Designing a nanobody against a response regulatory domain

The target is a response regulatory domain-containing protein, possibly just one domain of it.

Target sequence: MTATILLIDDNAVQVATRQAILRRAGYYAIAVLNPKQALDQFQGSGFAAPIDLVITDHIMPGMNGSEFVSQLRQTQPLLPVLVISGLEEAEDEYTGLNVLFRLKPLPPDNLLASVDSLVAHPA

Starting nanobody: EVQLVESGGGLVQPGGSLTLSCAASGFTLRHYQLAWYRQAPGKKRELVAFISIGGATFYMDSVKGRFTISRDNAKNSVYLQMNSLRAEDTAVYYCAARKLGSYDVSWGQGTLVTVSS

The predicted pose of the binder on its target:
Amino acid sequence: MTATILLIDDNAVQVATRQAILRRAGYYAIAVLNPKQALDQFQGSGFAAPIDLVITDHIMPGMNGSEFVSQLRQTQPLLPVLVISGLEEAEDEYTGLNVLFRLKPLPPDNLLASVDSLVAHPA
Amino acid sequence: EVQLVESGGGLVQPGGSLTLSCAASGFTLRHYQLAWYRQAPGKKRELVAFISIGGATFYMDSVKGRFTISRDNAKNSVYLQMNSLRAEDTAVYYCAARKLGSYDVSWGQGTLVTVSS
Repeated sequence: MTATILLIDDNAVQVATRQAILRRAGYYAIAVLNPKQALDQFQGSGFAAPIDLVITDHIMPGMNGSEFVSQLRQTQPLLPVLVISGLEEAEDEYTGLNVLFRLKPLPPDNLLASVDSLVAHPA
Repeated sequence: EVQLVESGGGLVQPGGSLTLSCAASGFTLRHYQLAWYRQAPGKKRELVAFISIGGATFYMDSVKGRFTISRDNAKNSVYLQMNSLRAEDTAVYYCAARKLGSYDVSWGQGTLVTVSS
């Protein structure tokens, strides 16, 4: 069983880089540049496969990561979330939201270790 | 049929300890995220502790350092060790499981924990 990971990040280069890292490690990875679009897909049309992990950036136009996760938790209480942020102080915004919080820069090995702790490593 | 069955609830004095167990039947827990929730009278159900498939744990702030979630995939069970119990820990405790690749959550029927002198 291969985990499907949703990447939410308004930075197209950063998301493409992380997507490539995850795919090389054996995960399925779907990228969305807009957190509101991601919420709409959870609530409506859905994704091509059920999502097993969300990786979200914190600072994004229109809706930051904490706002996204707060809304997500209304319907997805157990869905693992990894938050990647350049701002250490932002962790407090996720109190009670049950996320794994990591600071930038997050090197590929550390990204993969964080993901592996949240979902099963691919066989 | 997929079932989760909690056990280990009961009456305990403040400062006491209990171990809650949740056994799964009809499926194996190896590919499941597992959690304990609780619901006190008149309150919403709240997440108490969570353990990922990979073994990462999360706890609500009020139970950190007092409660420990663990899983035993060989026994197809998840546990909640509750120490230093307080009156505010009184609730029905539910175990919950979510399989990799599914949005569905399986819930147990609950076990009552009462913390009272």

The site includes the target's N-terminus, loops around D52, L78 and N98, and the helix carrying S117 to V119. Numbering is sequential along each chain, rather than by an antibody scheme. All structures and binding effects here are computed, and none is measured. Each round makes replacements in the parent sequence, meaning the best nanobody so far.

Q: In CDR2, binder S52 hydrogen-bonds to the target's S117 backbone and touches L118, while CDR3's S102 grazes target P50 and D52. What does S52N/S102N do?

A: It is predicted to diminish binding, so the parent sequence stays. No reliable pose emerges to show which asparagine is responsible.

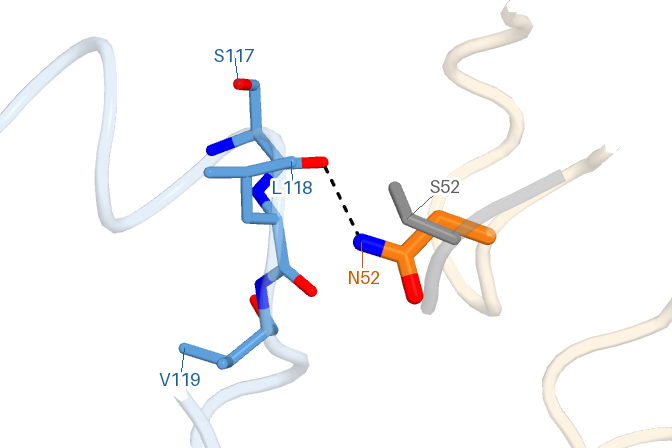
S52N is shown with the old side chain gray, the new one orange, and target S117, L118 and V119 blue. These views use one predicted model apiece and draw its polar contacts as dashes; the text follows the consensus of the predictions, so the two can differ.

Q: Binder F50 and R98 touch target L78, R98 also hydrogen-bonds to the target's I51 backbone, and binder L100 meets target M1 and D52. How does F50Y/R98D/L100I fare?

A: It is predicted to bind far worse and is dropped. Its placement is uncertain, but an aspartate near target D52 could be repelled.

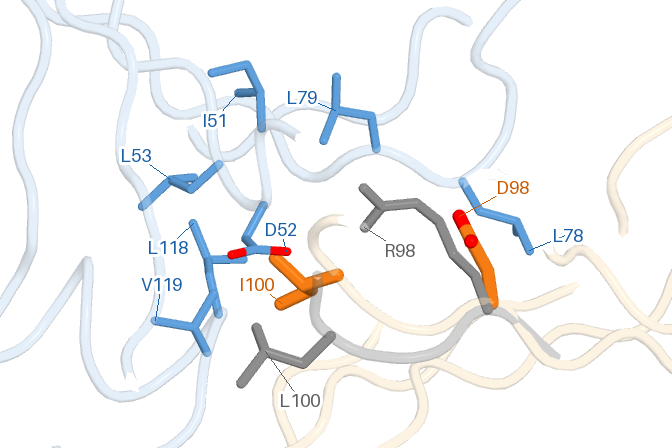
R98D and L100I are overlaid on the parent's pose near target I51, D52 and L78.

Q: Binder I53 rests against target V119, and R98 bridges target I51 and L78. What follows from I53L/R98L?

A: Predicted binding falls sharply, and the parent sequence stands. There is no dependable pose, though losing arginine's charge and hydrogen bond may contribute.

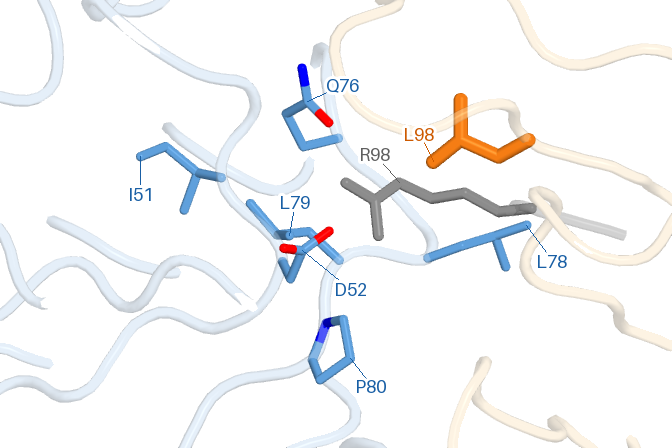
R98L appears beside target I51, D52 and L78.

Q: Binder G54 skims target D116 to V119, while F58 lies against target N98, V99, L100 and L118. What about G54Y/F58K?

A: The variant is less likely to bind, by the model, and is discarded. Its contacts are unresolved, but lysine may suit this largely nonpolar patch poorly.

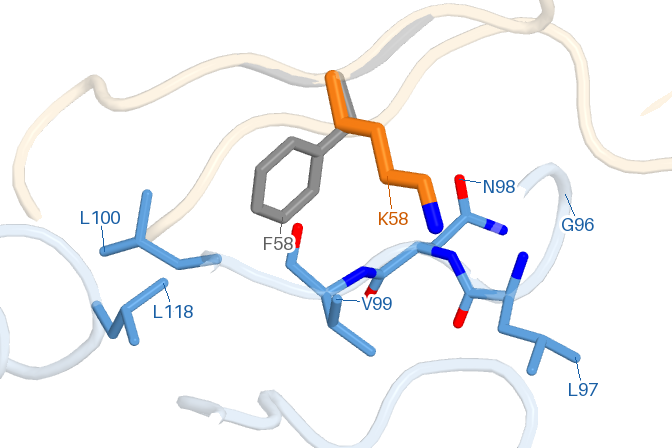
F58K is overlaid on the parent's pose near target N98, V99, L100 and L118.

Q: Starting from those same G54 and F58 contacts, what does G54Y/F58W do?

A: It is predicted to diminish binding greatly and is not kept. Either enlarged side chain might crowd the interface, though no trustworthy pose confirms this.

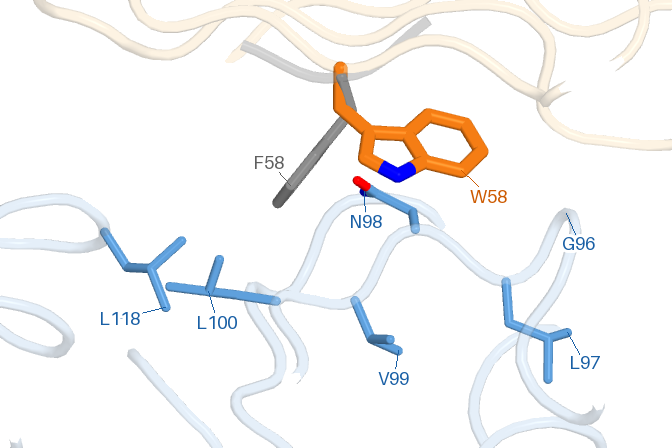
F58W is drawn with target N98, V99, L100 and L118.

Q: Binder S52 contacts target S117 and L118, and S102 brushes target P50 and D52. How does S52K/S102D compare?

A: It is predicted to bind much worse, leaving the parent sequence in place. The model settles on no clear arrangement; burying lysine or placing aspartate near target D52 could be costly.

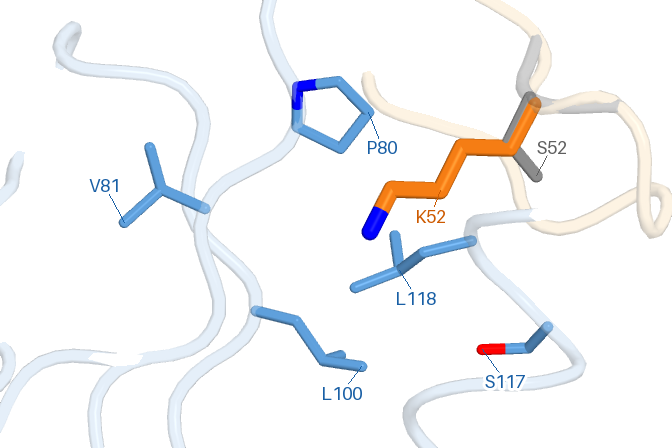
S52K is overlaid on the parent's pose near target P80, S117 and L118.

Q: Binder S52 and I53 sit along target S117 to V119, and G55 grazes target S117. What happens with S52Y/I53R/G55R?

A: Predicted binding is about unchanged, so the parent sequence stays. Y52 hydrogen-bonds to target N98, R53 to the target's L118 and V119 backbone, and R55 to its S117 backbone. These added bonds may only repay the cost of displacing water.

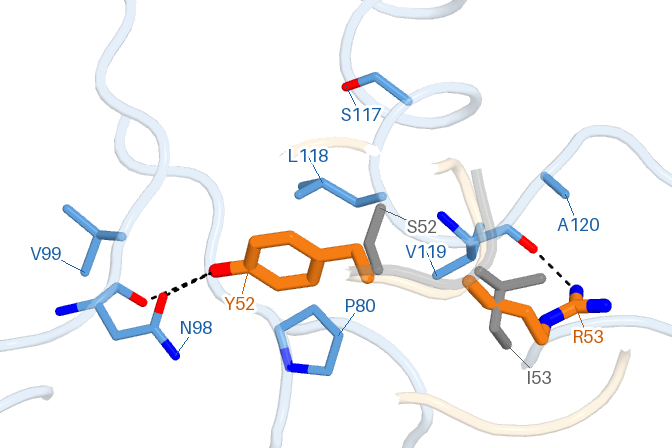
S52Y and I53R appear with target P80, N98, L118 and V119.

Q: Binder F58 covers the patch around target V99. Y103 touches target F42, P50 and Q76 and hydrogen-bonds to the target's I51 backbone. What does F58R/Y103N do?

A: It is predicted to diminish binding and is set aside. No pose is reliable, but removing both aromatic rings plausibly sacrifices packing.

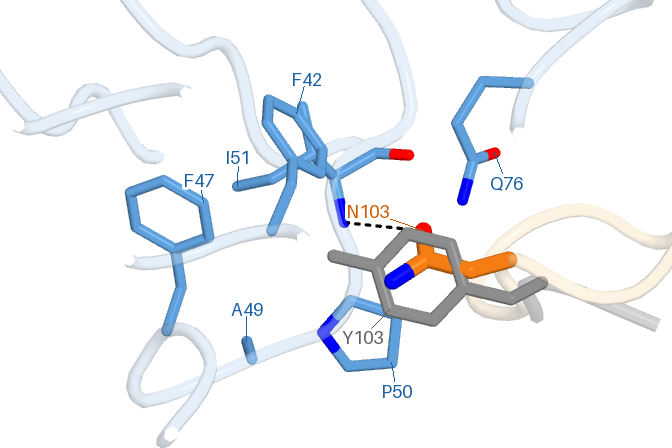
Y103N is shown near target F42, P50, I51 and Q76.

Q: Binder F50 leans on target L78, and A56 on target S117. How does F50Y/A56R fare?

A: It is predicted to boost binding and becomes the parent sequence. Y50 adds a hydrogen bond to the target's L78 backbone and touches N98. R56 bonds to the target's V99 backbone and lies against its L100 and L118. Arginine's longer reach may help, although neither replacement is tested alone.

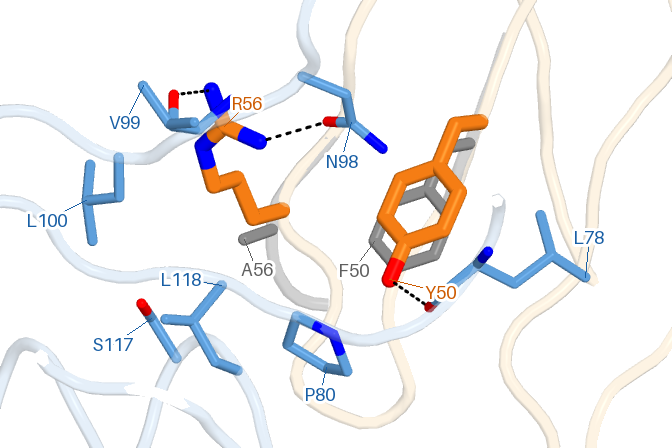
A56R and F50Y appear with target L78, N98, V99, L100 and L118.

Q: Binder R56, R98 and G101 hydrogen-bond to target V99, I51 and D52, respectively. What follows from R56N/R98K/G101N?

A: The variant is predicted to bind worse and is dropped. N101 gains contact with target M1, but K98 loses the I51 bond and N56 scarcely reaches the target. Shortening residue 56 is a plausible cause.

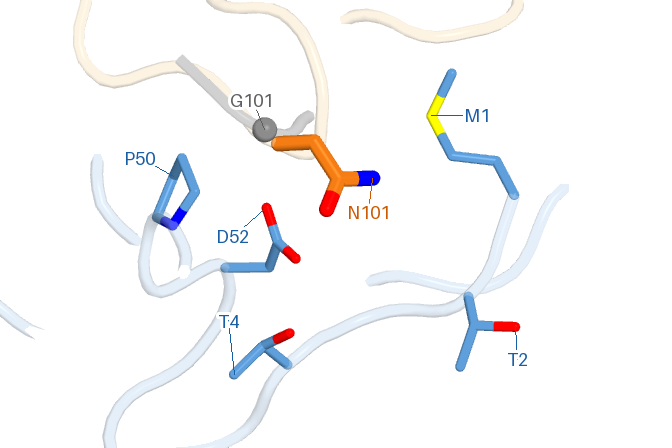
G101N is drawn beside target M1, T2 and D52.

Q: Binder F58 now touches target G96 and N98, binder L100 meets target M1 and D52, and Y103 still bonds to target I51. What about F58L/L100Y/Y103F?

A: It is far less likely to bind, by the model, and is discarded. Without a credible pose, the loss cannot be traced to any one replacement.

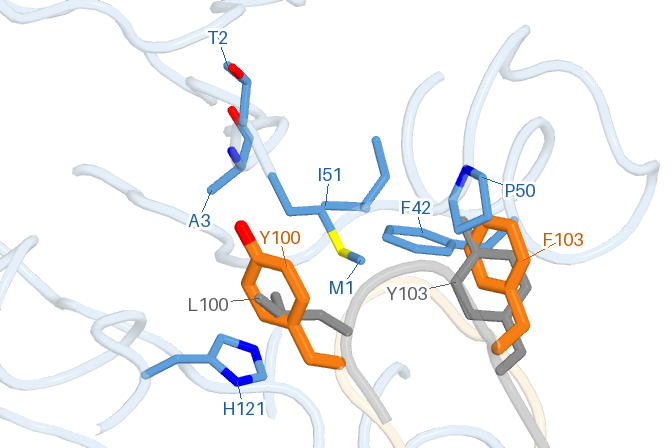
Y103F and L100Y appear near target M1, F42, P50 and I51.

Q: In CDR1, binder R30 has no lasting target contact. S52 bonds to target S117, and G101's backbone to target D52. What does R30I/S52T/G101N do?

A: It is predicted to bind better and is carried forward. I30 reaches target H121, T52 preserves serine's contacts, and N101 adds hydrogen bonds to target D52 and the T2 backbone. These gains may outweigh Y103 releasing target F42 and I51.

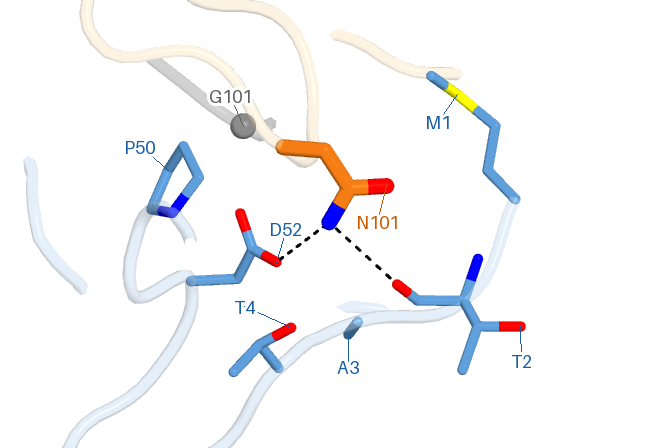
G101N is shown with target T2, A3 and D52.

Q: Binder R56 now bonds to target S117 and touches target L100 and L118, near the target's like-charged R102. K99 meets target M1, and Y103 target P50. How does R56A/K99L/Y103R compare?

A: It is predicted to diminish binding, so the parent sequence stays. L99 still meets M1 and R103 bonds to the target's F47 backbone, but A56 contacts only S117. Lost packing against the target's leucines may explain the decline.

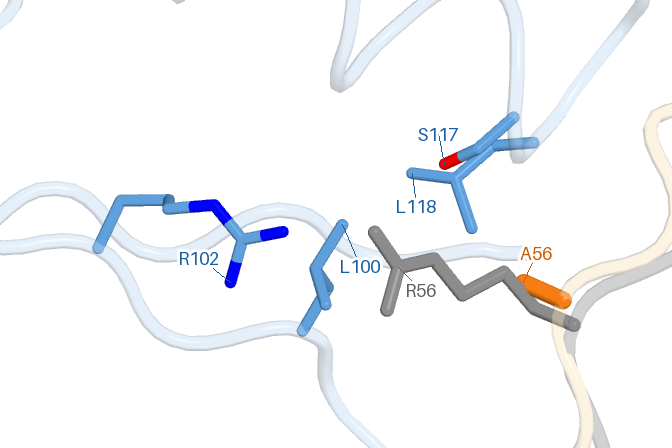
R56A appears beside target L100, R102, S117 and L118.

Q: Binder G55 lightly brushes target S117, as S102 does target P50. What happens with G55D/S102R?

A: Predicted binding drops steeply, and the pair is rejected. Both new residues remain marginal contacts, while binder I53 loses target H121. The contacts do not explain so large an effect.

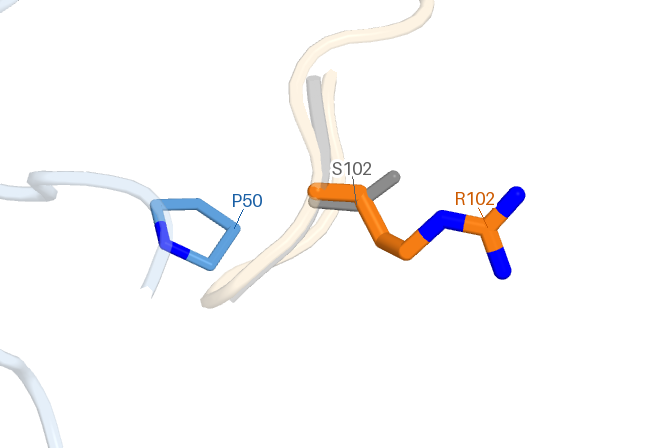
S102R is drawn next to target P50.

Q: Binder G54 skims target D116 to A120, and R56 lies across target L100, S117 and L118. What does G54Y/R56W do?

A: It is predicted to bind far worse and is not kept. Its placement is uncertain, but bulky rings may fit poorly beside the helix.

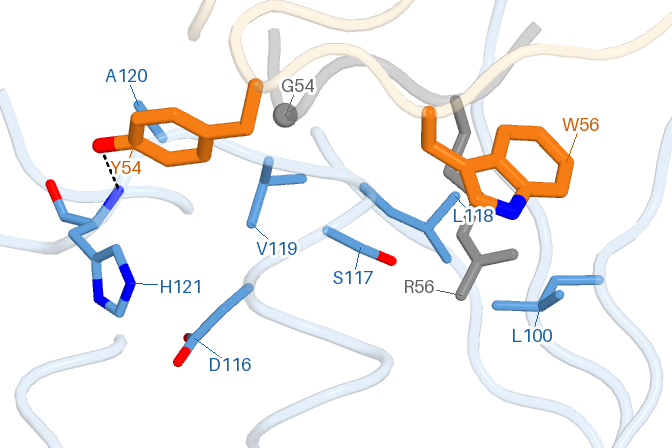
R56W and G54Y appear with target L100 and D116 to H121.

Q: Binder R98 hydrogen-bonds to the target's I51 backbone, and K99 touches target M1. How does R98K/K99R fare?

A: The swap is predicted to boost binding and becomes the parent sequence. K98 merely grazes target D52, while R99 keeps the M1 contact. Both positive charges survive, but the contacts leave the gain unexplained.

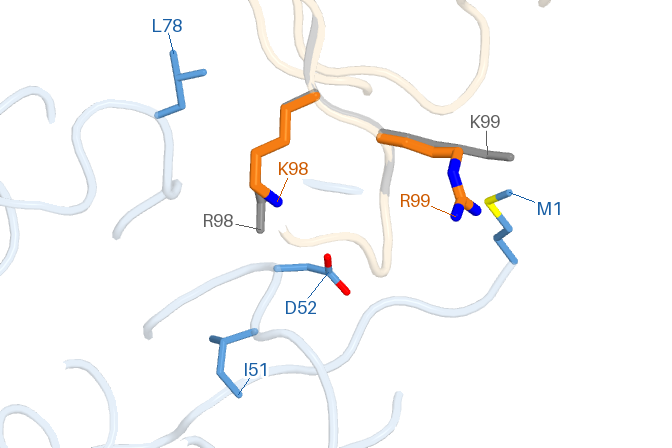
R98K and K99R are shown with target M1, I51, D52 and L78.

Q: Binder T28 makes no consistent target contact, and Y50 rests on target L78 and N98. What follows from T28S/Y50F?

A: The variant is more likely to bind, by the model, and is kept. S28 stays off the interface, F50 retains both contacts, and binder L100 gains target T2. Tyrosine's earlier hydrogen bond was already absent, so its hydroxyl may have become dispensable.

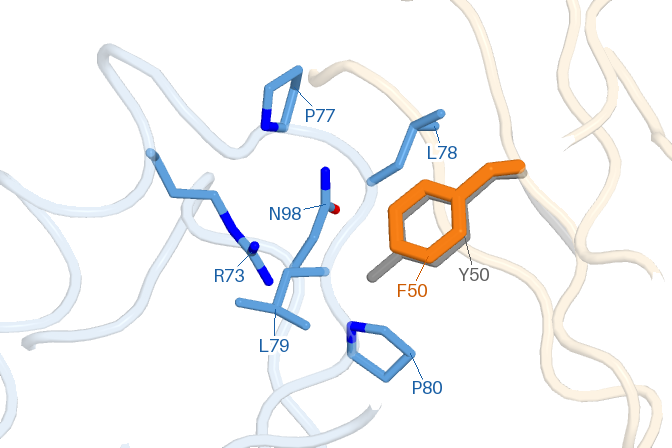
Y50F appears near target L78, P80 and N98.

Q: Binder Q33 touches target L78 and P80 and bonds to the L78 backbone. Y103 meets target P50, while V105 now has no stable contact. What does Q33V/Y103R/V105I do?

A: It is predicted to bind better and is adopted. V33 largely releases target L78, but binder I105 and A35 now touch it. R103 keeps P50 and bonds to the target's F47 backbone. That bond and the nonpolar packing may together outweigh glutamine's lost contacts.

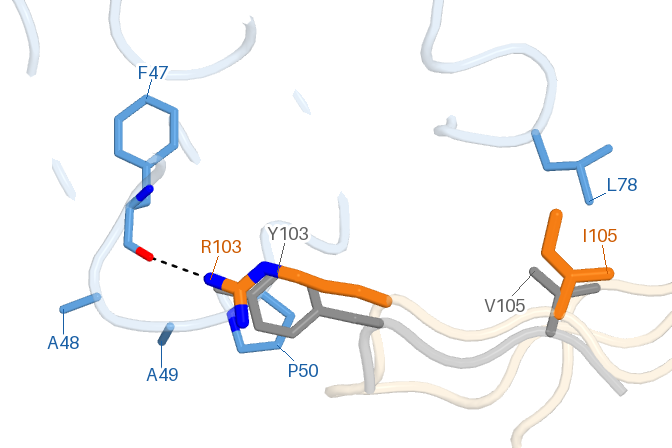
Y103R and V105I are drawn with target F47, P50 and L78.

The best design overall carries T28S/R30I/Q33V/S52T/A56R/R98K/K99R/G101N/Y103R/V105I, with position 50 back to phenylalanine. It is predicted to bind far better than the starting nanobody, and its interface is modelled with confidence.

Final nanobody: EVQLVESGGGLVQPGGSLTLSCAASGFSLIHYVLAWYRQAPGKKRELVAFITIGGRTFYMDSVKGRFTISRDNAKNSVYLQMNSLRAEDTAVYYCAAKRLNSRDISWGQGTLVTVSS

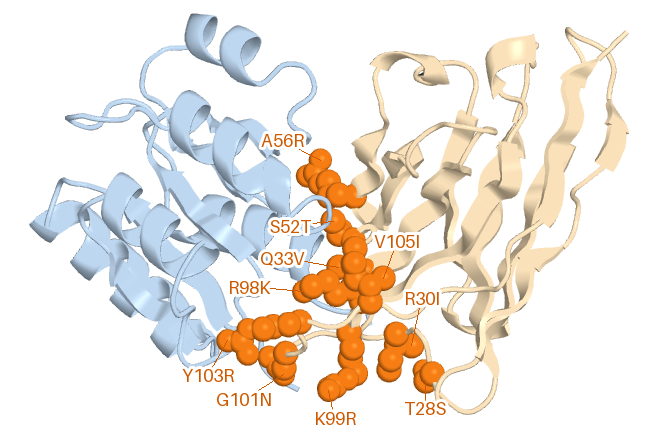
The whole complex shows the target in pale blue and the binder in pale orange, with side chains that differ from the start as orange spheres.

For this target, the predictions favor surrounding its L78 with nonpolar and aromatic side chains, here binder A35, Y37, L47, F50 and I105. Along target S117 to H121, they favor a small hydrogen-bonding threonine at binder position 52, isoleucines at 30 and 53, a long arginine at 56 and phenylalanine at 58. Near the target's N-terminus and D52, they favor positive residues at binder positions 98 and 99, leucine at 100 and a hydrogen-bonding asparagine at 101, with arginine at 103 reaching the target's F47 backbone.

The predictions argue against removing the positive charge at binder position 98, replacing R56, F58 or S102, or putting tyrosine at 54. Because every round combines replacements, each of these preferences remains an inference.